Researcher: The target is a bacterial PAS fold-4 domain-containing protein. The site spans an acidic helix near its N-terminus, neighbouring strands, a second helix and a charged loop.

The target sequence is: MIDEKVIEAFHIMWDSFPAPVRLIHKNKTVLAVNETAQSMGMKTEVPCFAIGTPEAHKGCMANEAITSNKAQVQHVGSEKIKYWLPVKDYPDVYVHYTITIDSAK

The starting binder, a nanobody, is: QVQLVESGGGVVQPGRSLRLSCAASGFTFRYRPVGWYRQAPGKQRELVASIRAQGDDTNYADSVKGRFTISRDNSKNTMYLQMNSLKPEDTAVYYCAKRNPLNLSRVDYWGQGTQVTVSS

A model of the two together, with the target as the first chain:
């Protein structure tokens, strides 16, 4: 069962974040998207792996974040950092986003 | 406590329109997938129209496409079904539903239903 409080908290904390952020259930269902993600056309109640390319989903650290209850961080090339964040007291969900670092070259 | 209260049903002639409303309370309406279902006499309850938790992504049964429009007003915690060009086969009890976000084939809560009857 999904505690709707975690969805409300997600929006409170992440709606103003300037990159797309998703709240995802351990079964890989997208439960919520922040305002940035919504403006980009990202949907809720879809599998998280239905978004992007197969290469973008390789090396997913979601299971490690859930089982360890610790943030997982993955550098992809020199320009991207992916995050999978467990949510305190909500072991069935995680927050996922990617930060793109501006490269001078 | 979850409540879903339908209104707007009635008896109308074929070709006419009705607008159903569903007032929701006891959950965070704006963050929840919701839908309209109907059950005709002797038939199973079927999905008529649905809308996702976020965005305006809607789906319709083939039998109502182009005639029915689902919408939601999150500021009023209300979902609507505009039913145009009604046909006798649209006669049913219409239910609003709070859908399961992990499995959209499941409904977590049903409203009490409102009768729609289309007859000459």
């Amino acid at each position: 069962m999904i505690d709707e409080k975690v969805i409300e908290a997600f929006h409170i904390m992440w709606d103003s974040f300037p990159a797309p952020v998703r709240l995802i259930h351990k079964n890989k269902t997208v439960l919520a998207v922040n305002e940035t993600a919504q403006s980009m056309g990202m949907k809720t109640e879809v599998p998280c792996f239905a978004i992007g390319t197969p290469e973008a989903h390789k090396g997913c650290m979601a299971n490690e974040a859930i089982t360890s209850n610790k943030a997982q961080v993955q550098h992809v090339g020199s320009e991207k950092i992916k995050y999978w964040l467990p949510v305190k007291d909500y072991p069935d969900v995680y927050v996922h986003y990617t930060i793109t670092i501006d490269s001078a070259k | 406590q979850v409540q879903l209260v339908e209104s707007g049903g009635g008896v109308v002639q074929p070709g006419r329109s009705l607008r159903l409303s569903c007032a929701a309370s006891g959950f965070t309406f704006r963050y929840r997938p919701v839908g309209w279902y109907r059950q005709a006499p002797g038939k199973q309850r079927e999905l008529v129209a649905s809308i996702r938790a976020q965005g305006d992504d809607t789906n319709y049964a083939d039998s109502v496409k182009g005639r029915f429009t689902i919408s939601r007003d999150n500021s009023k915690n209300t979902m609507y079904l505009q039913m145009n060009s009604l046909k006798p086969e649209d006669t049913a009890v219409y239910y609003c539903a709070k859908r399961n976000p992990l499995n959209l084939s499941r409904v977590d809560y049903w409203g009490q239903g409102t009768q729609v009857t289309v007859s000459s």

Modeller: Every structure here, like every gain, loss or tie, is a computational estimate rather than a measurement. Numbering runs sequentially along each chain, without an antibody scheme. Each candidate is compared with the parent sequence, meaning the best design so far.

Researcher: What does the swap Leu102His do in the binder's CDR3?

Modeller: Its predicted effect is negative. Leucine rests against the target's Ile2, His25 and Thr29, whereas the histidine candidate cannot be placed reliably. That patch may prefer a nonpolar partner.

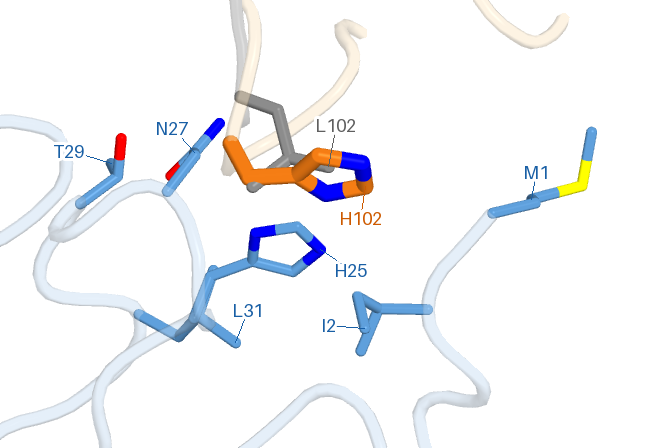
Leu102His, with the old side chain gray, the new one orange, and target residues including Ile2, His25 and Thr29 blue. The close-ups each come from a single predicted structure, whose polar contacts are dashed; the text follows the consensus of the predictions, so the two can differ.

Researcher: And Gln54Arg, in CDR2?

Modeller: It underperforms in silico. Glutamine hydrogen-bonds to the target's His11, Gln38 and Val33 backbone. With arginine the binding geometry is uncertain; perhaps a longer, charged side chain cannot replace an amide that both donates and accepts hydrogen bonds.

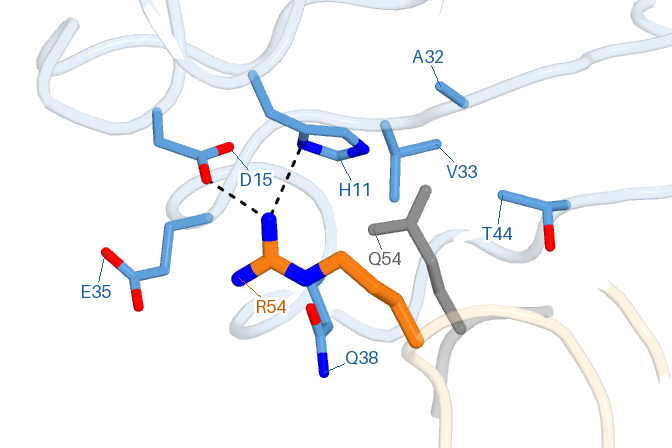
Gln54Arg beside target His11, Val33, Gln38 and Thr44.

Researcher: What about Pro33Asn, in CDR1?

Modeller: The predicted effect is negative. Proline lies against target Glu45, and the asparagine candidate has no dependable placement. The ring may supply both contact surface and loop rigidity.

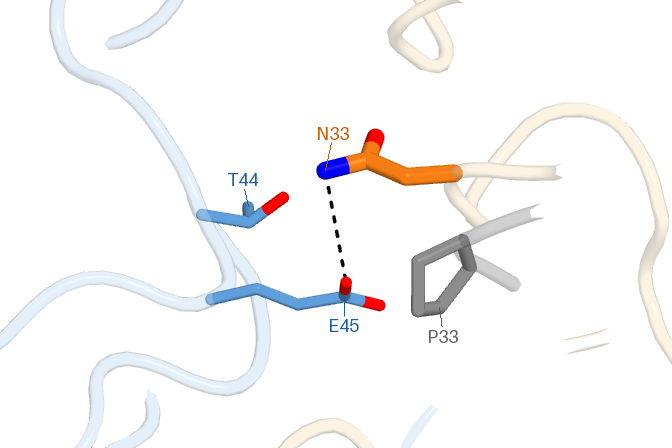
Pro33Asn near target Thr44 and Glu45.

Researcher: How does Phe29Ile, also in CDR1, fare?

Modeller: It outperforms in silico and becomes the parent sequence. Neither residue touches the target steadily, so the benefit is presumably indirect. Binder Phe27 gains contact with target Glu4, and binder Ala53 gains a backbone hydrogen bond to target Thr44, though some packing elsewhere is lost.

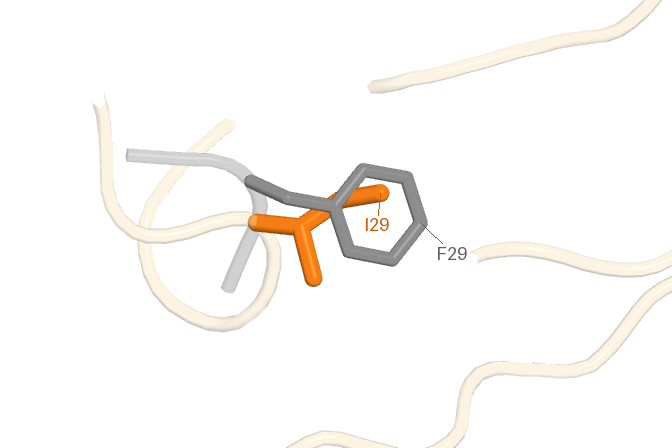
Phe29Ile, with no target residue close enough to draw.

Researcher: What happens with Arg32Tyr/Arg52Ser/Gly55Ser?

Modeller: The predicted effect is positive, and all three swaps carry forward. In CDR1, Tyr32 trades arginine's salt bridge with target Glu4 for packing against Glu4 and Ile7, plus hydrogen bonds to Glu8 and the Glu4 backbone. In CDR2, Ser52 gives up hydrogen bonds to the backbone of target Thr44 and Glu45, while Ser55 just grazes target Lys43. Tyrosine looks well suited to the helix, but the contributions cannot be separated here.

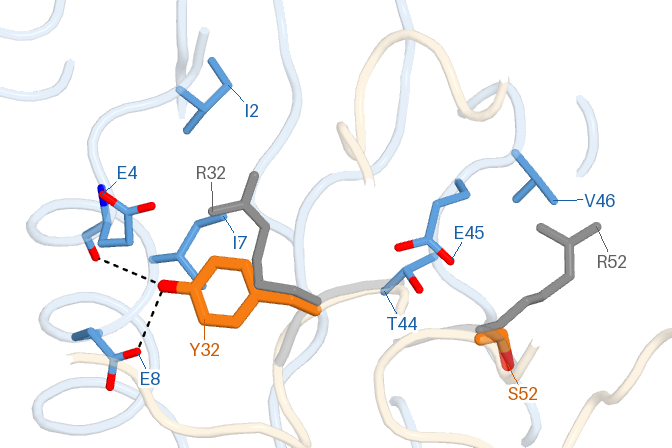
Arg32Tyr and Arg52Ser with target Glu4, Ile7, Glu8, Thr44 and Glu45.

Researcher: And Ala53Glu, in CDR2?

Modeller: It underperforms badly in silico. Alanine uses its backbone to hydrogen-bond with target Thr44 and Glu45. Glutamate still bonds to both but brings its negative charge close to Glu45, so repulsion probably outweighs the added packing.

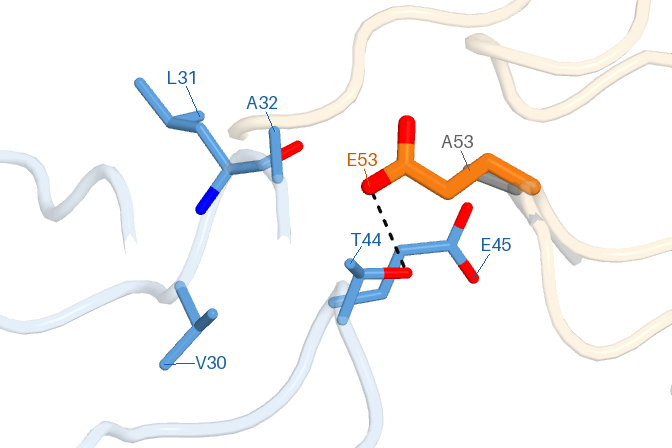
Ala53Glu beside target Thr44 and Glu45.

Researcher: What does Tyr31Arg do in CDR1?

Modeller: The predicted effect is strongly negative. Tyrosine lies against target Glu8 and His11, while arginine keeps only His11. Binder Thr28 and Tyr32 also lose hydrogen bonding to Glu8. A positive charge seems a poor substitute for the ring, even beside an acidic helix.

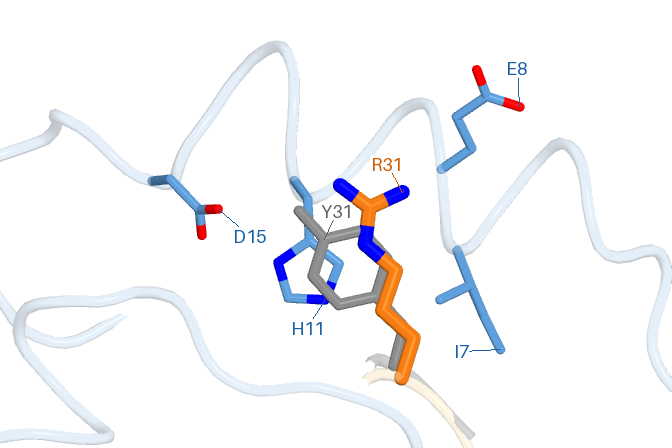
Tyr31Arg with target Ile7, Glu8, His11 and Asp15.

Researcher: And Tyr31Gly?

Modeller: This candidate underperforms by a wide margin in silico. Glycine loses the ring's contacts and only brushes target Ile7 and Leu31, and neighbouring hydrogen bonds to Glu8 again drop away. Binder Arg30 gains a salt bridge to target Asp15, apparently too little to compensate. Both swaps suggest that Tyr31 helps seat CDR1.

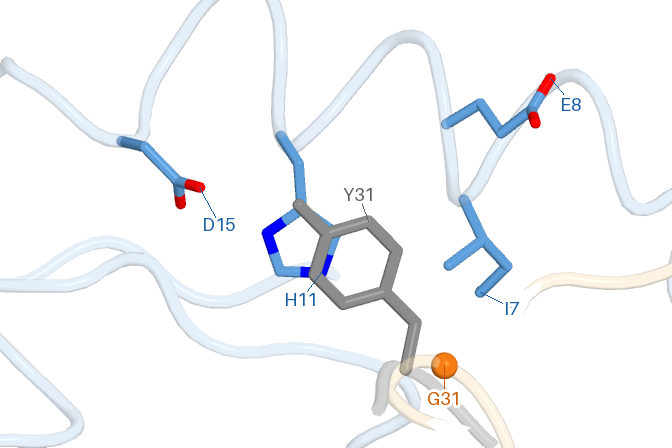
Tyr31Gly with target Ile7, Glu8, His11 and Asp15.

Researcher: How about Ala53Gly?

Modeller: It outperforms in silico and joins the parent sequence. The backbone hydrogen bonds to target Thr44 and Glu45 persist, while binder Gln54 shifts its packing from target Val33 to Thr44. The contacts hardly explain the gain; removing the methyl group may let the loop settle more comfortably.

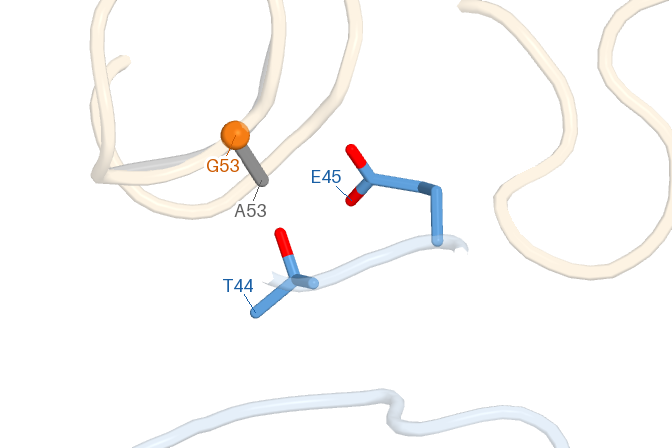
Ala53Gly next to target Thr44 and Glu45.

Researcher: What comes of Tyr32Arg/Gly53Ala/Ser55Gly?

Modeller: Restoring these starting residues has a negative predicted effect. Arg32 forms salt bridges with target Glu4 and Glu8 but lacks the ring's packing. Ala53 loses the backbone bond to target Thr44, and Gly55 loses a faint contact with target Lys43. No swap is isolated, but added salt bridges evidently do not guarantee improvement.

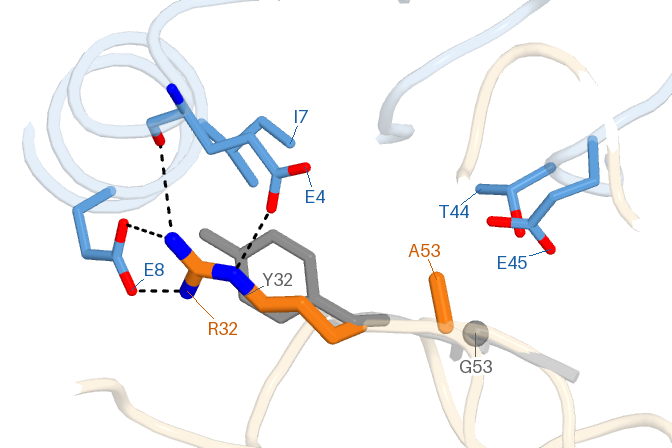
Tyr32Arg and Gly53Ala with target Glu4, Ile7, Glu8, Thr44 and Glu45.

Researcher: And Pro101Tyr, in CDR3?

Modeller: The predicted effect is large and negative. Proline contacts target Leu31, and tyrosine additionally reaches Ile2 and Ile7. However, binder Leu102 loses its hold on Ile2 and Leu31. The bulky ring may displace its neighbour, or the loop may need proline's constraint.

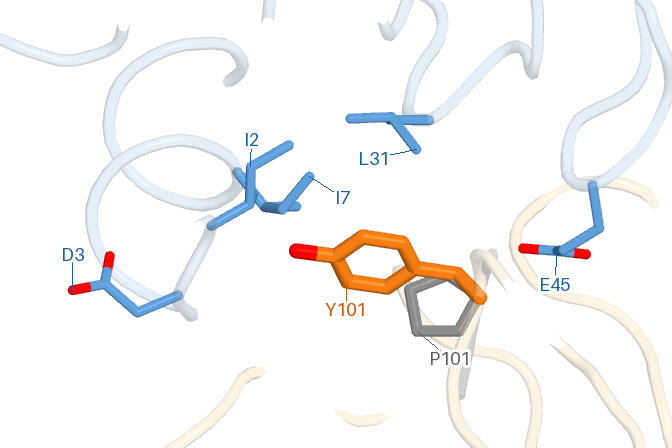
Pro101Tyr near target Ile2, Ile7 and Leu31.

Researcher: What about Tyr32Ser/Ser52Arg/Gly53Ser?

Modeller: The combination underperforms in silico. Arg52 reaches target Lys43 and the Thr44 backbone, and Ser53 adds side-chain hydrogen bonds to target Thr44 and Glu45. Ser32, though, keeps only a glancing contact with target Glu4. Losses at the helix may outweigh the new loop contacts, although any of the swaps could contribute.

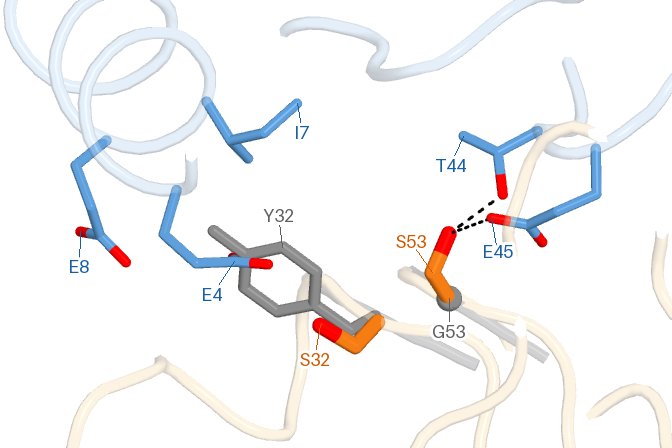
Gly53Ser and Tyr32Ser with target Glu4, Ile7, Glu8, Thr44 and Glu45.

Researcher: How does Tyr31Asn/Gln54Asp/Ser55Glu fare?

Modeller: Its predicted effect is strongly negative. No trustworthy arrangement emerges, so the new contacts are unknown. The swaps remove the ring lying on target Ile7, Glu8 and His11 and the amide bonding to target Val33 and Gln38. They also add negative charge near an already acidic site, another possible cost.

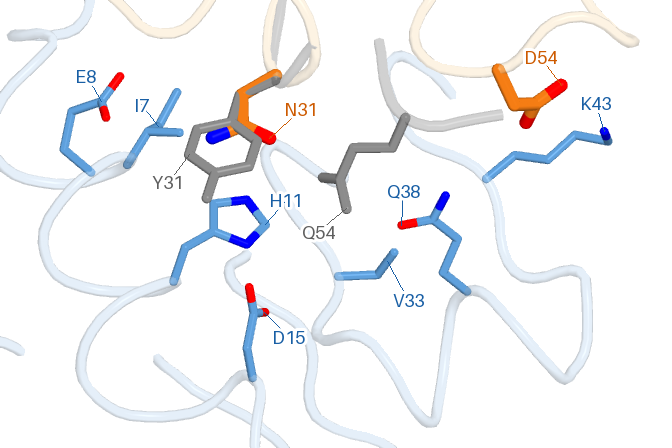
Gln54Asp and Tyr31Asn, laid onto the parent sequence's pose, with target Ile7, Glu8, His11, Val33 and Gln38.

Researcher: And Tyr32Gln/Pro33Met/Tyr109Phe?

Modeller: It underperforms heavily in silico. Gln32 only skims target Glu4 and Ile7, without tyrosine's hydrogen bonds. Met33 retains proline's contact with target Glu45, and position 109 in CDR3 stays peripheral. Binder Tyr31, Gly53 and Leu102 also lose contacts. Losing Tyr32 is a plausible cause, though unproven by this combination.

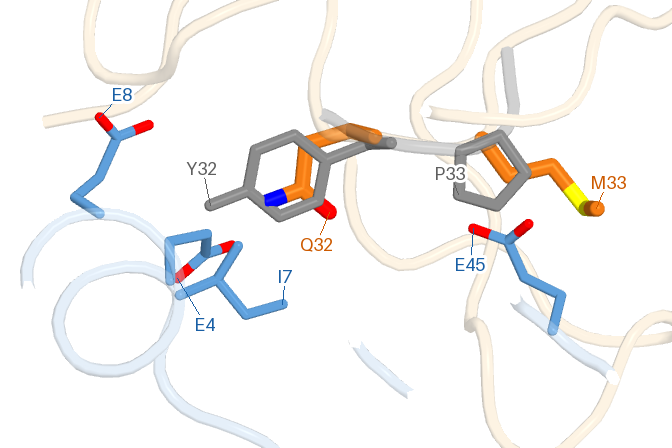
Tyr32Gln and Pro33Met with target Glu4, Ile7, Glu8 and Glu45.

Researcher: What does Lys98Arg do in CDR3?

Modeller: The predicted effect is neutral, so lysine stays. Arginine loses some packing against target Glu4 but preserves the salt bridge, suggesting that either positive side chain serves.

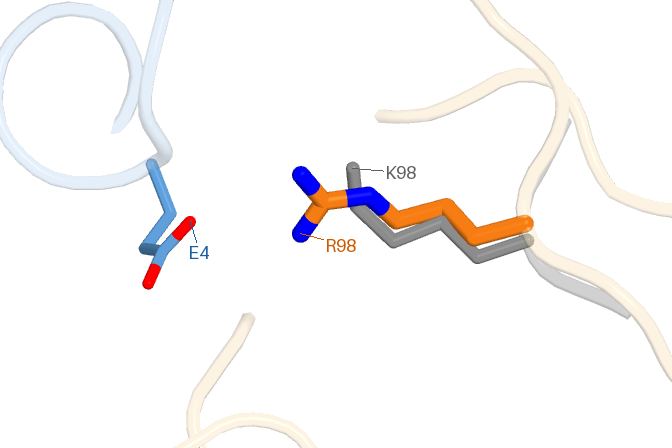
Lys98Arg beside target Glu4.

Researcher: How about Tyr32Leu?

Modeller: It underperforms sharply in silico. Leucine touches target Glu4 but loses the packing against Ile7 and Glu8, along with tyrosine's hydrogen bonds. This swap isolates position 32 and suggests that hydrophobic bulk is insufficient: tyrosine offers a flat ring and a hydroxyl together.

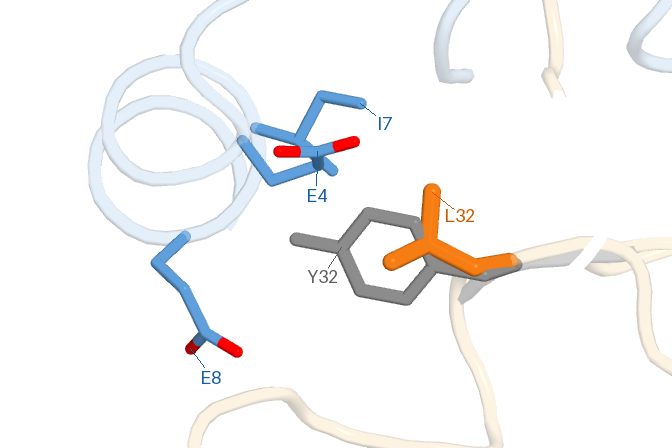
Tyr32Leu with target Glu4, Ile7 and Glu8.

Researcher: And Tyr109Ile?

Modeller: It roughly ties in silico, leaving the parent sequence unchanged. Tyrosine makes only marginal contact with target Met1 and Glu4, and isoleucine with Glu4 alone. Binder Leu102 loses contact with target Ile2, at no evident cost.

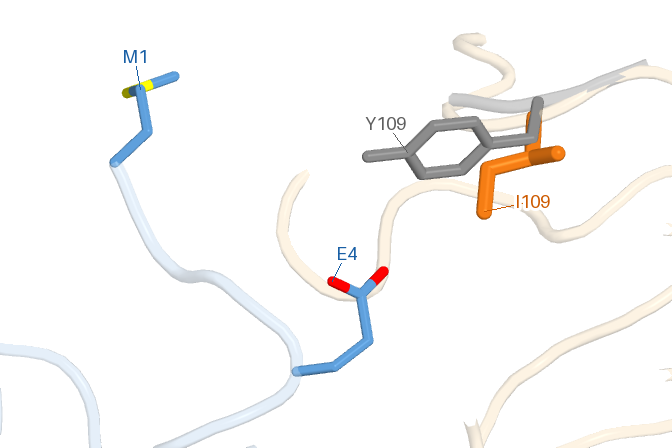
Tyr109Ile near target Met1 and Glu4.

Researcher: What happens with Thr28His/Asp57Gln/Lys98Thr?

Modeller: The predicted effect is negative. In CDR1, His28 hydrogen-bonds to target Glu4, whereas threonine bonds to Glu8. In CDR2, Gln57 still touches target Lys43 but without a salt bridge, and Thr98 exchanges the bridge to target Glu4 for contact with Met1. Binder Tyr32 also loses its bond to Glu8. Lost charge pairing and a shifted CDR1 could both matter.

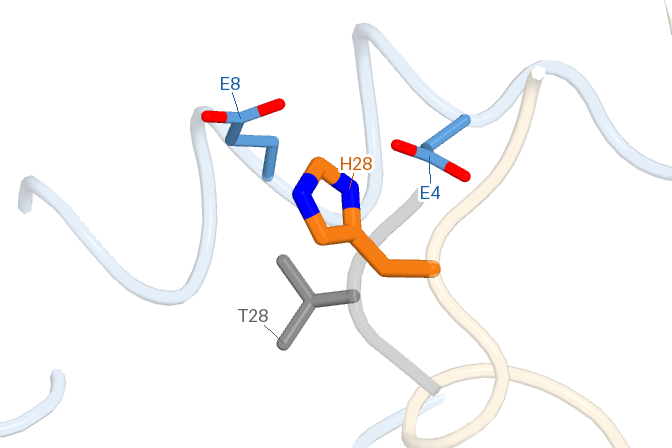
Thr28His with target Glu4 and Glu8.

Researcher: Which design is best overall?

Modeller: The one carrying Phe29Ile/Arg32Tyr/Arg52Ser/Ala53Gly/Gly55Ser. It far outperforms the start in silico and has a confidently predicted interface, though whether it really binds is unknown.

Its sequence is: QVQLVESGGGVVQPGRSLRLSCAASGFTIRYYPVGWYRQAPGKQRELVASISGQSDDTNYADSVKGRFTISRDNSKNTMYLQMNSLKPEDTAVYYCAKRNPLNLSRVDYWGQGTQVTVSS

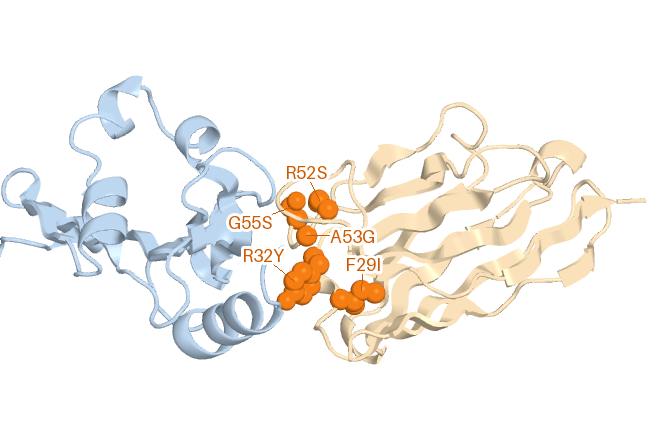
The whole final complex, with the target pale blue, the binder pale orange and side chains that differ from the start as orange spheres.

Researcher: So what does this target want from a binder?

Modeller: The predictions favor tyrosines at binder positions 31 and 32, covering the helix face formed by target Glu4, Ile7, Glu8 and His11. Around them, binder Thr28 hydrogen-bonds to Glu8, and lysine or arginine at 98 pairs with Glu4. Isoleucine is preferred to phenylalanine at 29, despite making no steady contact.

In CDR2, they favor glycine at 53, with its backbone bonded to target Thr44 and Glu45, and glutamine's neutral amide at 54, beside target Val33 and Gln38. Binder Asp57 pairs with target Lys43, although its separate value is untested, as is that of the serines at 52 and 55. Prolines at 33 and 101 are preferred, along with leucine at 102 against target Ile2, His25, Thr29 and Leu31. Position 109 looks tolerant.

The predictions disfavor replacing either CDR1 tyrosine, even with a positive charge, and placing an acid at 53, arginine at 54, a bulky aromatic at 101 or histidine at 102.